User: The target is a DUF6894 domain-containing protein from an unclassified Bosea, possibly just one domain of it.

Target sequence: MPHYFFMTRAGAAVSDGIDPVELPDDGTALAEAIRSLGEMAKDELPLGVREISVTVRTAQGKTIYDARLAISVTSRSD

Starting antibody Fv: VH: EVQLVESGGGLVKPGGSLRLSCAASGYSITSFYMHWVRQAPGKGLEWIGYIQPSKGKTHYNEKFKTRFTISVDKAKNSAYLQMNSLRAEDTAVYYCTRAGVGQGGFAYWGQGTLVTVSS VL: DIQMTQSPSSLSASVGDRVTITCRASEDINNYLAWYQQKPGKVPKLLIYDASTLQTGVPSRFSGTGSGTDYTLTISSLQPEDVATYFCQQLYYSPSTFGQGTKLEIK

Folding the sequences together gives this model.
């Protein structure tokens, strides 16, 4: 099965995908990236983070997906 | 007011060890990632790594991963950089730094602490 | 690692001049770029993040543009207090990396 690298960014905190993940195809890798965004949102957004992202790279070093999740917060007063 | 204060720098011989401290005030250290960055004489800025202090998750520049360890003490509202097997090229000012809310950059910096590695 | 190459390495300009400093990444960094100012004896100060977003409290004469591999910091009208070394930083790939710096002086 192909290997994929999942690189994450939570605001200014960036990581690389040193440990490859073995998945059957690109579509499965995308689904996993989206799942990871959902899981990160719970833990990362309360840490002053307004954007998180997951980048999917192939074993050949090609970026095939760059998935982003962003929130905006507006302060309201009467 | 958010403040970061580094301490623990000094002169150390090659092969030695040193632990740097970063005391945070004005916020809870568990609420934001903490990064370490250094600036060597004649070189620019170099990113070392970070800790996500609520979960203790760390990530390092591979250059330092075997010799440097980042940790946090929530009770003291402080982060630490443990440096082992020091070399002359580790001579630098070491900073702890933090992003602002919603920012893709380091808005808060300590004053830095100088580490000199010399025989 | 992503190499960040700044140009020029140093420059001198007159008060009121438009100054541009460029930063080239060795790979596409998708606008995950910050600019810092470091005055002599001081710590770095964040000017711009996400390639073009001005940090709170930074004068509007500073602006950032660019995409992909090529990014530019512009000072629209140079002031005496802008004497500093300027650094770019990419925050897309680990390890995060900085440019070598551009030293700006007033003629």
């Amino acid at each position: 099965m192909p290997h994929y690298f999942f690189m994450t960014r939570a605001g200014a905190a960036v990581s690389d995908g040193i440990d490859p993940v073995e998945l059957p195809d690109d579509g499965t890798a995308l689904a996993e990236a989206i799942r990871s965004l959902g899981e990160m949102a719970k833990d990362e957004l309360p840490l002053g983070v307004r954007e998180i992202s997951v980048t999917v790279r192939t074993a050949q070093g090609k970026t095939i997906y760059d998935a982003r999740l962003a929130i905006s917060v507006t302060s309201r007063s009467d | 007011e958010v403040q970061l204060v580094e301490s623990g720098g000094g002169l150390v011989k090659p092969g030695g060890s040193l632990r740097l401290s970063c005391a945070a005030s004005g916020y809870s250290i568990t609420s934001f990632y903490m990064h370490w960055v250094r600036q060597a004489p004649g070189k620019g800025l170099e990113w070392i790594g970070y800790i996500q202090p609520s979960k203790g998750k760390t990530h390092y520049n591979e250059k330092f991963k075997t010799r440097f360890t980042i940790s946090v003490d929530k009770a003291k509202n402080s982060a630490y950089l443990q440096m082992n097997s020091l070399r002359a090229e580790d001579t630098a000012v070491y900073y702890c730094t933090r992003a602002g809310v919603g920012q893709g950059g380091f808005a808060y910096w300590g004053q830095g602490t100088l580490v000199t590695v010399s025989s | 690692d992503i190499q960040m190459t700044q140009s020029p390495s140093s420059l001198s300009a007159s008060v009121g001049d438009r100054v541009t400093i460029t930063c080239r990444a060795s790979e596409d960094i998708n606008n995950y770029l910050a600019w810092y100012q470091q005055k002599p004896g001081k710590v770095p100060k964040l000017l711009i993040y996400d390639a073009s977003t001005l940090q709170t409290g930074v004068p509007s004469r500073f602006s950032g543009t660019g995409s992909g591999t090529d990014y530019t910091l512009t000072i629209s009208s140079l002031q005496p207090e802008d004497v500093a070394t300027y650094f770019c930083q990419q925050l897309y790939y680990s390890p995060s990396t900085f440019g070598q710096g551009t030293k700006l002086e007033i003629k």

Where is the site?

Expert: It spans the target's strands and turn from Met7 to Asp16, helical Asp43 and Glu44, the loop from Leu47 to Arg50, and nearby residues including Glu51, Arg57 and Asp66. All structures and outcomes here are computed predictions, unverified by measurement. Numbering is sequential along each chain, and residues without a chain label belong to the target.

User: What does heavy-chain Thr30→Tyr/Ser31→Asp do to the starting design?

Expert: The pair is predicted to be beneficial and becomes the current lead. Before and after, both positions only graze the target, the first at Leu47 and the second along Pro46 to Gly48, so the contacts don't explain the gain.

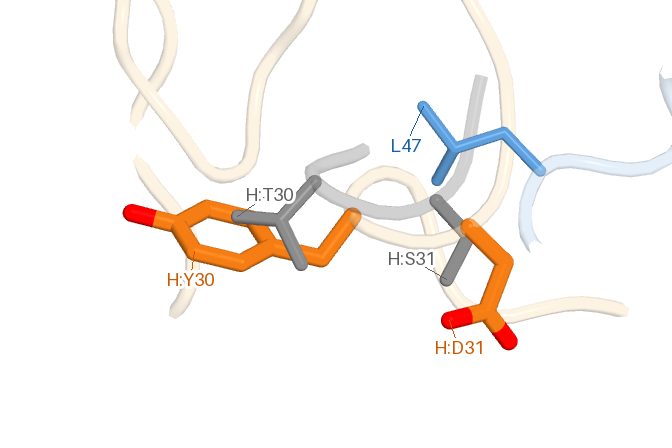
Heavy-chain Thr30→Tyr/Ser31→Asp beside Leu47, with old side chains gray, new ones orange and target residues blue. Throughout, dashed lines are the polar contacts of just the one model drawn; the text goes by what most predictions agree on, which may be fewer bonds.

User: And heavy-chain Tyr30→Ser/Phe32→Asp?

Expert: Computed binding goes down sharply, and the model cannot place the antibody reliably. In the current lead, heavy-chain Tyr30 only brushes Leu47, while heavy-chain Phe32 rests on Gly48. Glycine leaves backbone exposed for a flat ring to cover, which a small, charged aspartate probably does poorly.

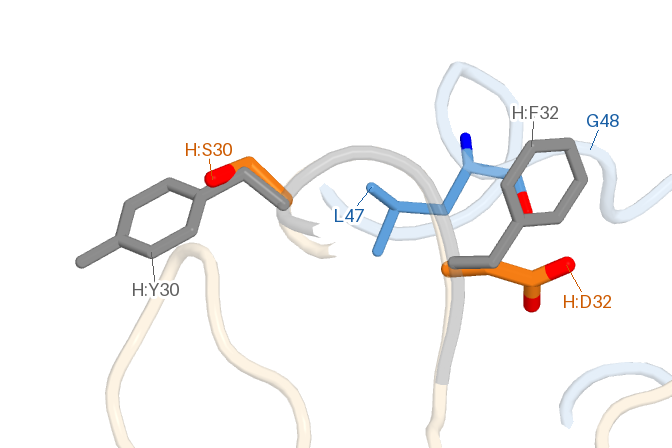
Heavy-chain Tyr30→Ser/Phe32→Asp near Leu47 and Gly48, laid onto the earlier design's pose.

User: What about heavy-chain Ser54→Asn/Gly102→Asp with light-chain Asn30→Arg?

Expert: This variant is predicted to be strongly deleterious, despite attractive contacts. Heavy-chain Asp102 keeps its backbone hydrogen bond to Gly48 and adds a salt bridge to Arg50. Light-chain Arg30 turns a hydrogen bond with Asp66 into a salt bridge, heavy-chain Gln52 gains a hydrogen bond to Glu44, and heavy-chain position 54 still skims Leu47. Nothing here accounts for the loss.

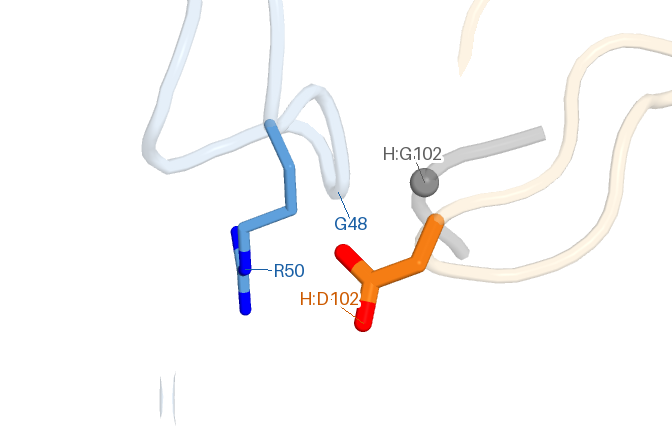
Heavy-chain Gly102→Asp with Gly48 and Arg50.

User: How does light-chain Tyr32→Asp/Tyr92→Gln fare?

Expert: Computed binding falls steeply, leaving no dependable pose. Light-chain Tyr32 lies against Arg9 and hydrogen-bonds to Glu51 in the current lead, and light-chain Tyr92 hydrogen-bonds to Asp66. Both rings disappear, and the new aspartate may repel Glu51.

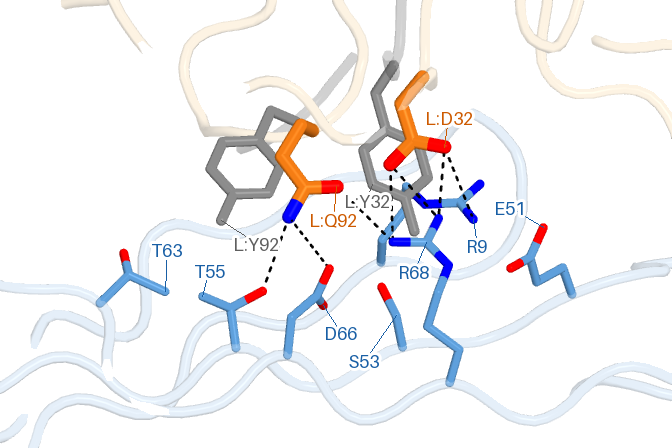
Light-chain Tyr32→Asp/Tyr92→Gln near Arg9, Glu51 and Asp66.

User: Heavy-chain Phe106→Trp with light-chain Ser94→Phe?

Expert: The prediction is strongly deleterious, with the binding mode unresolved. Heavy-chain Phe106 normally sits on Ala12, while light-chain Ser94 fits against Val14, Ser15 and Asp16 and shares a backbone hydrogen bond with Ser15. Either larger side chain could crowd these close contacts.

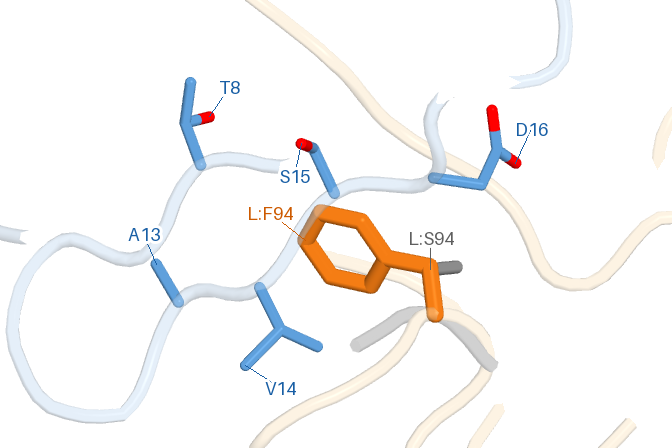
Light-chain Ser94→Phe near Val14, Ser15 and Asp16, laid onto the earlier design's pose.

User: What happens with heavy-chain Tyr33→His/Gly100→Asp and light-chain Tyr92→Val?

Expert: Computed binding drops a long way, and the placement is uncertain. The edits remove heavy-chain Tyr33, which touches Ala13, Glu44 and Leu47 and hydrogen-bonds to Glu44, along with the light-chain hydroxyl that meets Asp66. They also put a charge near Gly48. Any of these could contribute.

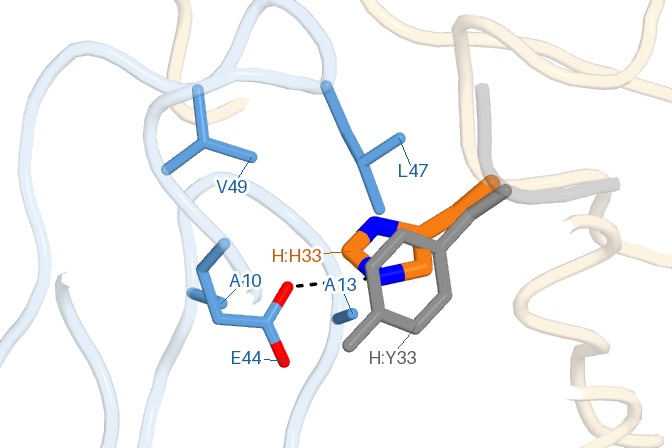
Heavy-chain Tyr33→His among Ala13, Glu44 and Leu47.

User: And heavy-chain Phe32→Tyr with light-chain Tyr32→Asp?

Expert: Together they are predicted to be highly deleterious, and no convincing complex forms. The heavy-chain edit only adds a hydroxyl to the ring over Gly48, whereas the light-chain edit again removes the ring on Arg9. That makes the aspartate the likelier cause, though it is never tested alone.

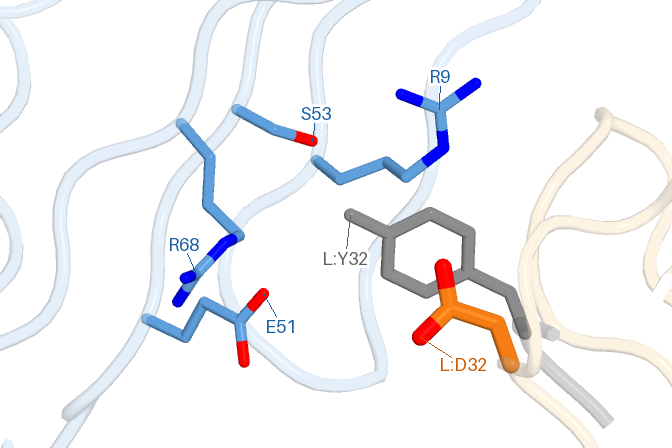
Light-chain Tyr32→Asp near Arg9 and Glu51.

User: What of heavy-chain Tyr30→Asn/Asp31→Ser/Gly104→Ser?

Expert: This is predicted to be neutral, so the current lead stays. The first two positions keep their glancing contacts around Leu47, and heavy-chain Ser104 brushes Gly11 as well as Ala12. These peripheral sites seem fairly tolerant.

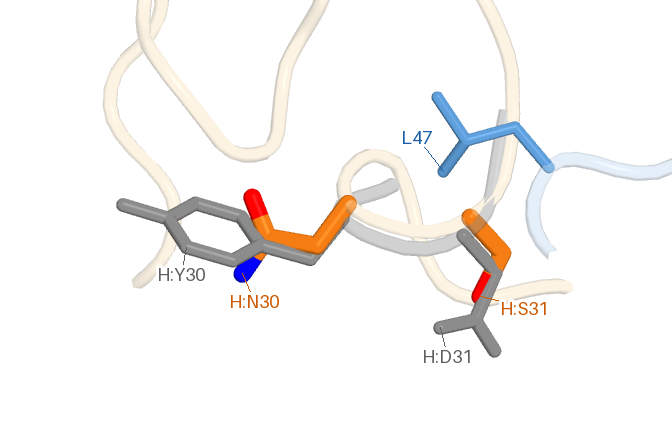
Heavy-chain Tyr30→Asn/Asp31→Ser beside Leu47.

User: Heavy-chain Tyr30→Asn/Phe32→Pro?

Expert: Computed binding goes far down, and no pose can be trusted. The same asparagine appears in the neutral variant, so suspicion falls on proline, which removes the ring from Gly48 and may distort the antibody loop.

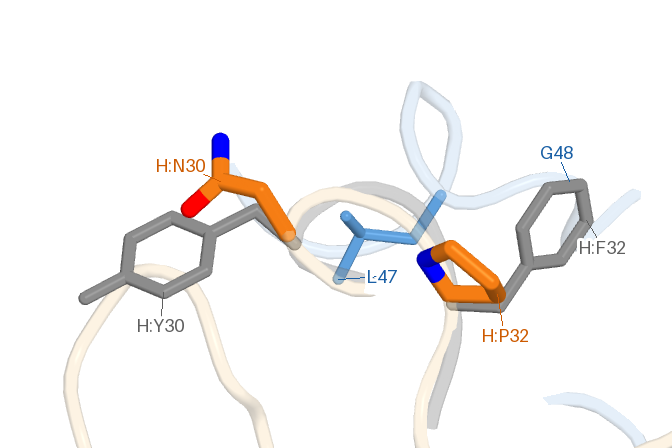
Heavy-chain Tyr30→Asn/Phe32→Pro near Leu47 and Gly48, laid onto the earlier design's pose.

User: How about heavy-chain Phe32→Thr/His35→Phe?

Expert: The variant is predicted to be deleterious. Heavy-chain Thr32 gives up Gly48 and just reaches Leu47, and heavy-chain Val101 also loses Gly48. Heavy-chain Phe35 extends its contact from Ala13 to Ala12, and hydrogen bonds appear from heavy-chain Gln52 to Glu44 and light-chain Tyr32 to Ser53. These gains apparently fail to offset uncovering Gly48.

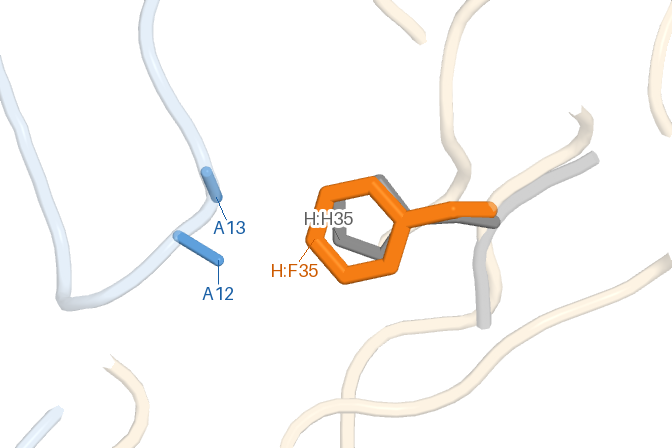
Heavy-chain His35→Phe with Ala12 and Ala13.

User: What does heavy-chain Phe32→Leu/Gly102→Phe with light-chain Leu91→Arg do?

Expert: Computed binding plunges, with no settled pose. The edits alter both the ring on Gly48 and the glycine whose backbone hydrogen-bonds to it, and replace a nonpolar contact on Ala12 with a long, charged side chain. Crowding or a buried charge is plausible, but the effects cannot be separated.

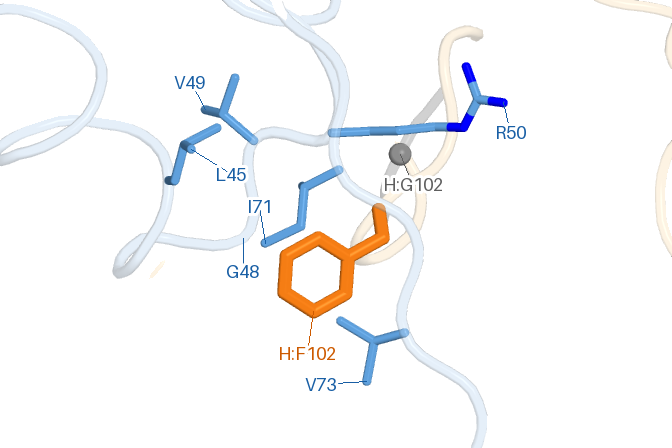
Heavy-chain Gly102→Phe near Gly48, Val49 and Arg50.

User: And heavy-chain Gln52→Arg with light-chain Tyr93→Phe?

Expert: Computed binding goes up, and this variant becomes the current lead. Heavy-chain Gln52 lay against Leu47; the arginine reaches Asp43 and Glu44, hydrogen-bonding to the backbone of the first and forming a salt bridge with the second. Light-chain Phe93 keeps the ring contacts with Met7 and Arg57. Matching the acidic helix probably explains the gain, though the edits come together.

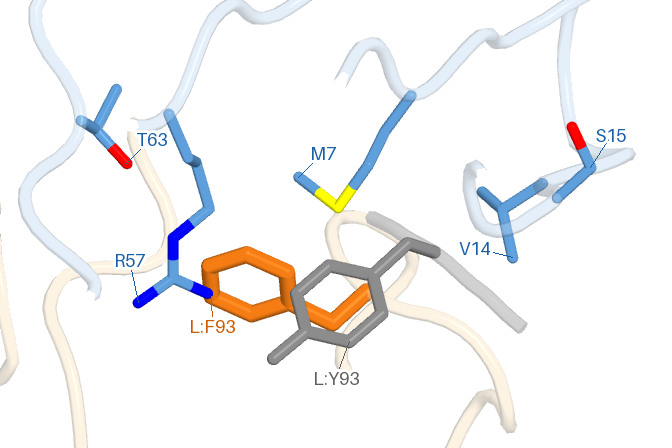
Light-chain Tyr93→Phe with Met7 and Arg57.

User: Heavy-chain Phe32→Asp/Lys55→Arg/Val101→Asp?

Expert: A strongly deleterious effect is predicted. Heavy-chain Arg55 preserves the salt bridge to Asp43, but neither aspartate holds a lasting contact, so packing on Gly48 and Arg50 is lost. Also gone are the contact of heavy-chain Tyr50 with Val14 and the backbone hydrogen bonds of heavy-chain Gly102 to Gly48 and light-chain Tyr92 to Arg9. The interface seems to loosen broadly.

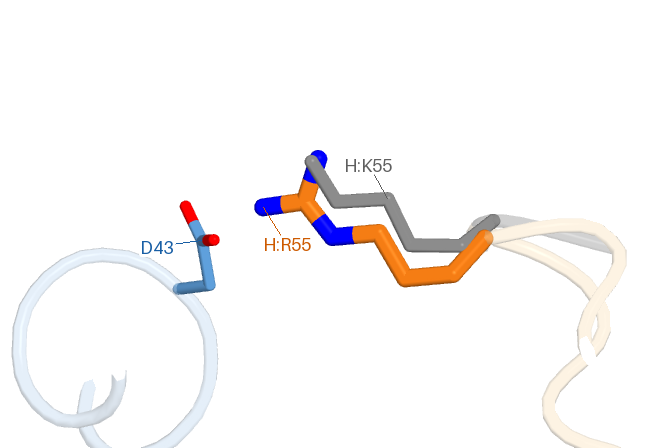
Heavy-chain Lys55→Arg beside Asp43.

User: What about heavy-chain Asp31→His/Phe32→Ile?

Expert: Computed binding goes down. Heavy-chain His31 settles against Leu47, which the aspartate only skimmed, but heavy-chain Ile32 leaves Gly48 and scarcely meets Leu47. Being hydrophobic is apparently not enough to replace the ring.

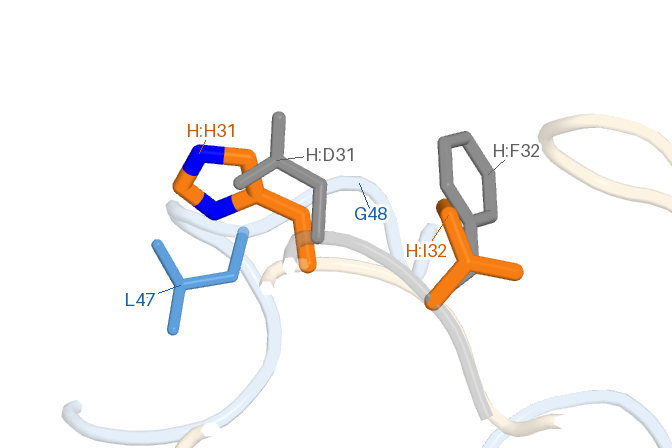
Heavy-chain Asp31→His/Phe32→Ile with Leu47 and Gly48.

User: And heavy-chain Ala99→Gln/Val101→Asp/Phe106→Tyr?

Expert: These edits are predicted to be beneficial, giving a new current lead. Heavy-chain Gln99 hydrogen-bonds to the backbone of Ala12, which the alanine hardly reached, and heavy-chain Tyr106 maintains the packing there. Heavy-chain Asp101 again gives up Gly48 and Arg50. Hydrogen bonds are lost from heavy-chain Arg52 to Asp43, heavy-chain Gly102 to Gly48 and light-chain Tyr32 to Glu51, and light-chain Asp50 comes close to the similarly charged Glu51.

The new bond to Ala12 may help, but the contacts explain the gain only partly. Since this variant accommodates heavy-chain Asp101, the earlier loss with that edit more likely reflects the accompanying Phe32→Asp.

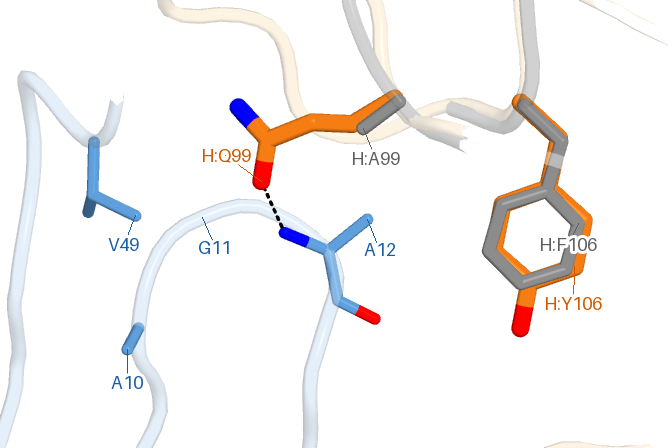
Heavy-chain Ala99→Gln/Phe106→Tyr near Ala10, Gly11, Ala12 and Val49.

User: Which design is best overall?

Expert: That last variant, whose predicted binding is far above the start, with a confidently modelled interface. It carries heavy-chain Thr30→Tyr/Ser31→Asp/Gln52→Arg/Ala99→Gln/Val101→Asp/Phe106→Tyr and light-chain Tyr93→Phe.

Final sequences: VH: EVQLVESGGGLVKPGGSLRLSCAASGYSIYDFYMHWVRQAPGKGLEWIGYIRPSKGKTHYNEKFKTRFTISVDKAKNSAYLQMNSLRAEDTAVYYCTRQGDGQGGYAYWGQGTLVTVSS VL: DIQMTQSPSSLSASVGDRVTITCRASEDINNYLAWYQQKPGKVPKLLIYDASTLQTGVPSRFSGTGSGTDYTLTISSLQPEDVATYFCQQLYFSPSTFGQGTKLEIK

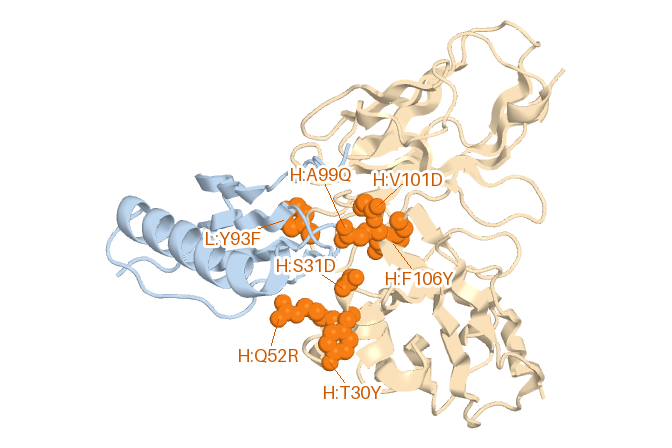
The whole final complex, with the target pale blue, the binder pale orange and side chains that differ from the start as orange spheres.

User: What does this target want from a binder?

Expert: The predictions favor rings on its exposed surface: heavy-chain Phe32 on Gly48, heavy-chain Tyr33 across Ala10, Ala13, Glu44 and Val49, light-chain Tyr32 and Tyr92 on Arg9, and light-chain Phe93 on Met7 and Arg57. Positive heavy-chain Arg52 and Lys55 suit Glu44 and Asp43. Around Ala12, they favor close packing from heavy-chain Tyr106 and light-chain Leu91, plus a backbone hydrogen bond from heavy-chain Gln99.

They disfavor replacing heavy-chain Phe32, an acid at light-chain position 32, and larger side chains at heavy-chain Gly102 or light-chain Ser94, although each of these comes with other edits. Extra salt bridges alone do not ensure better computed binding.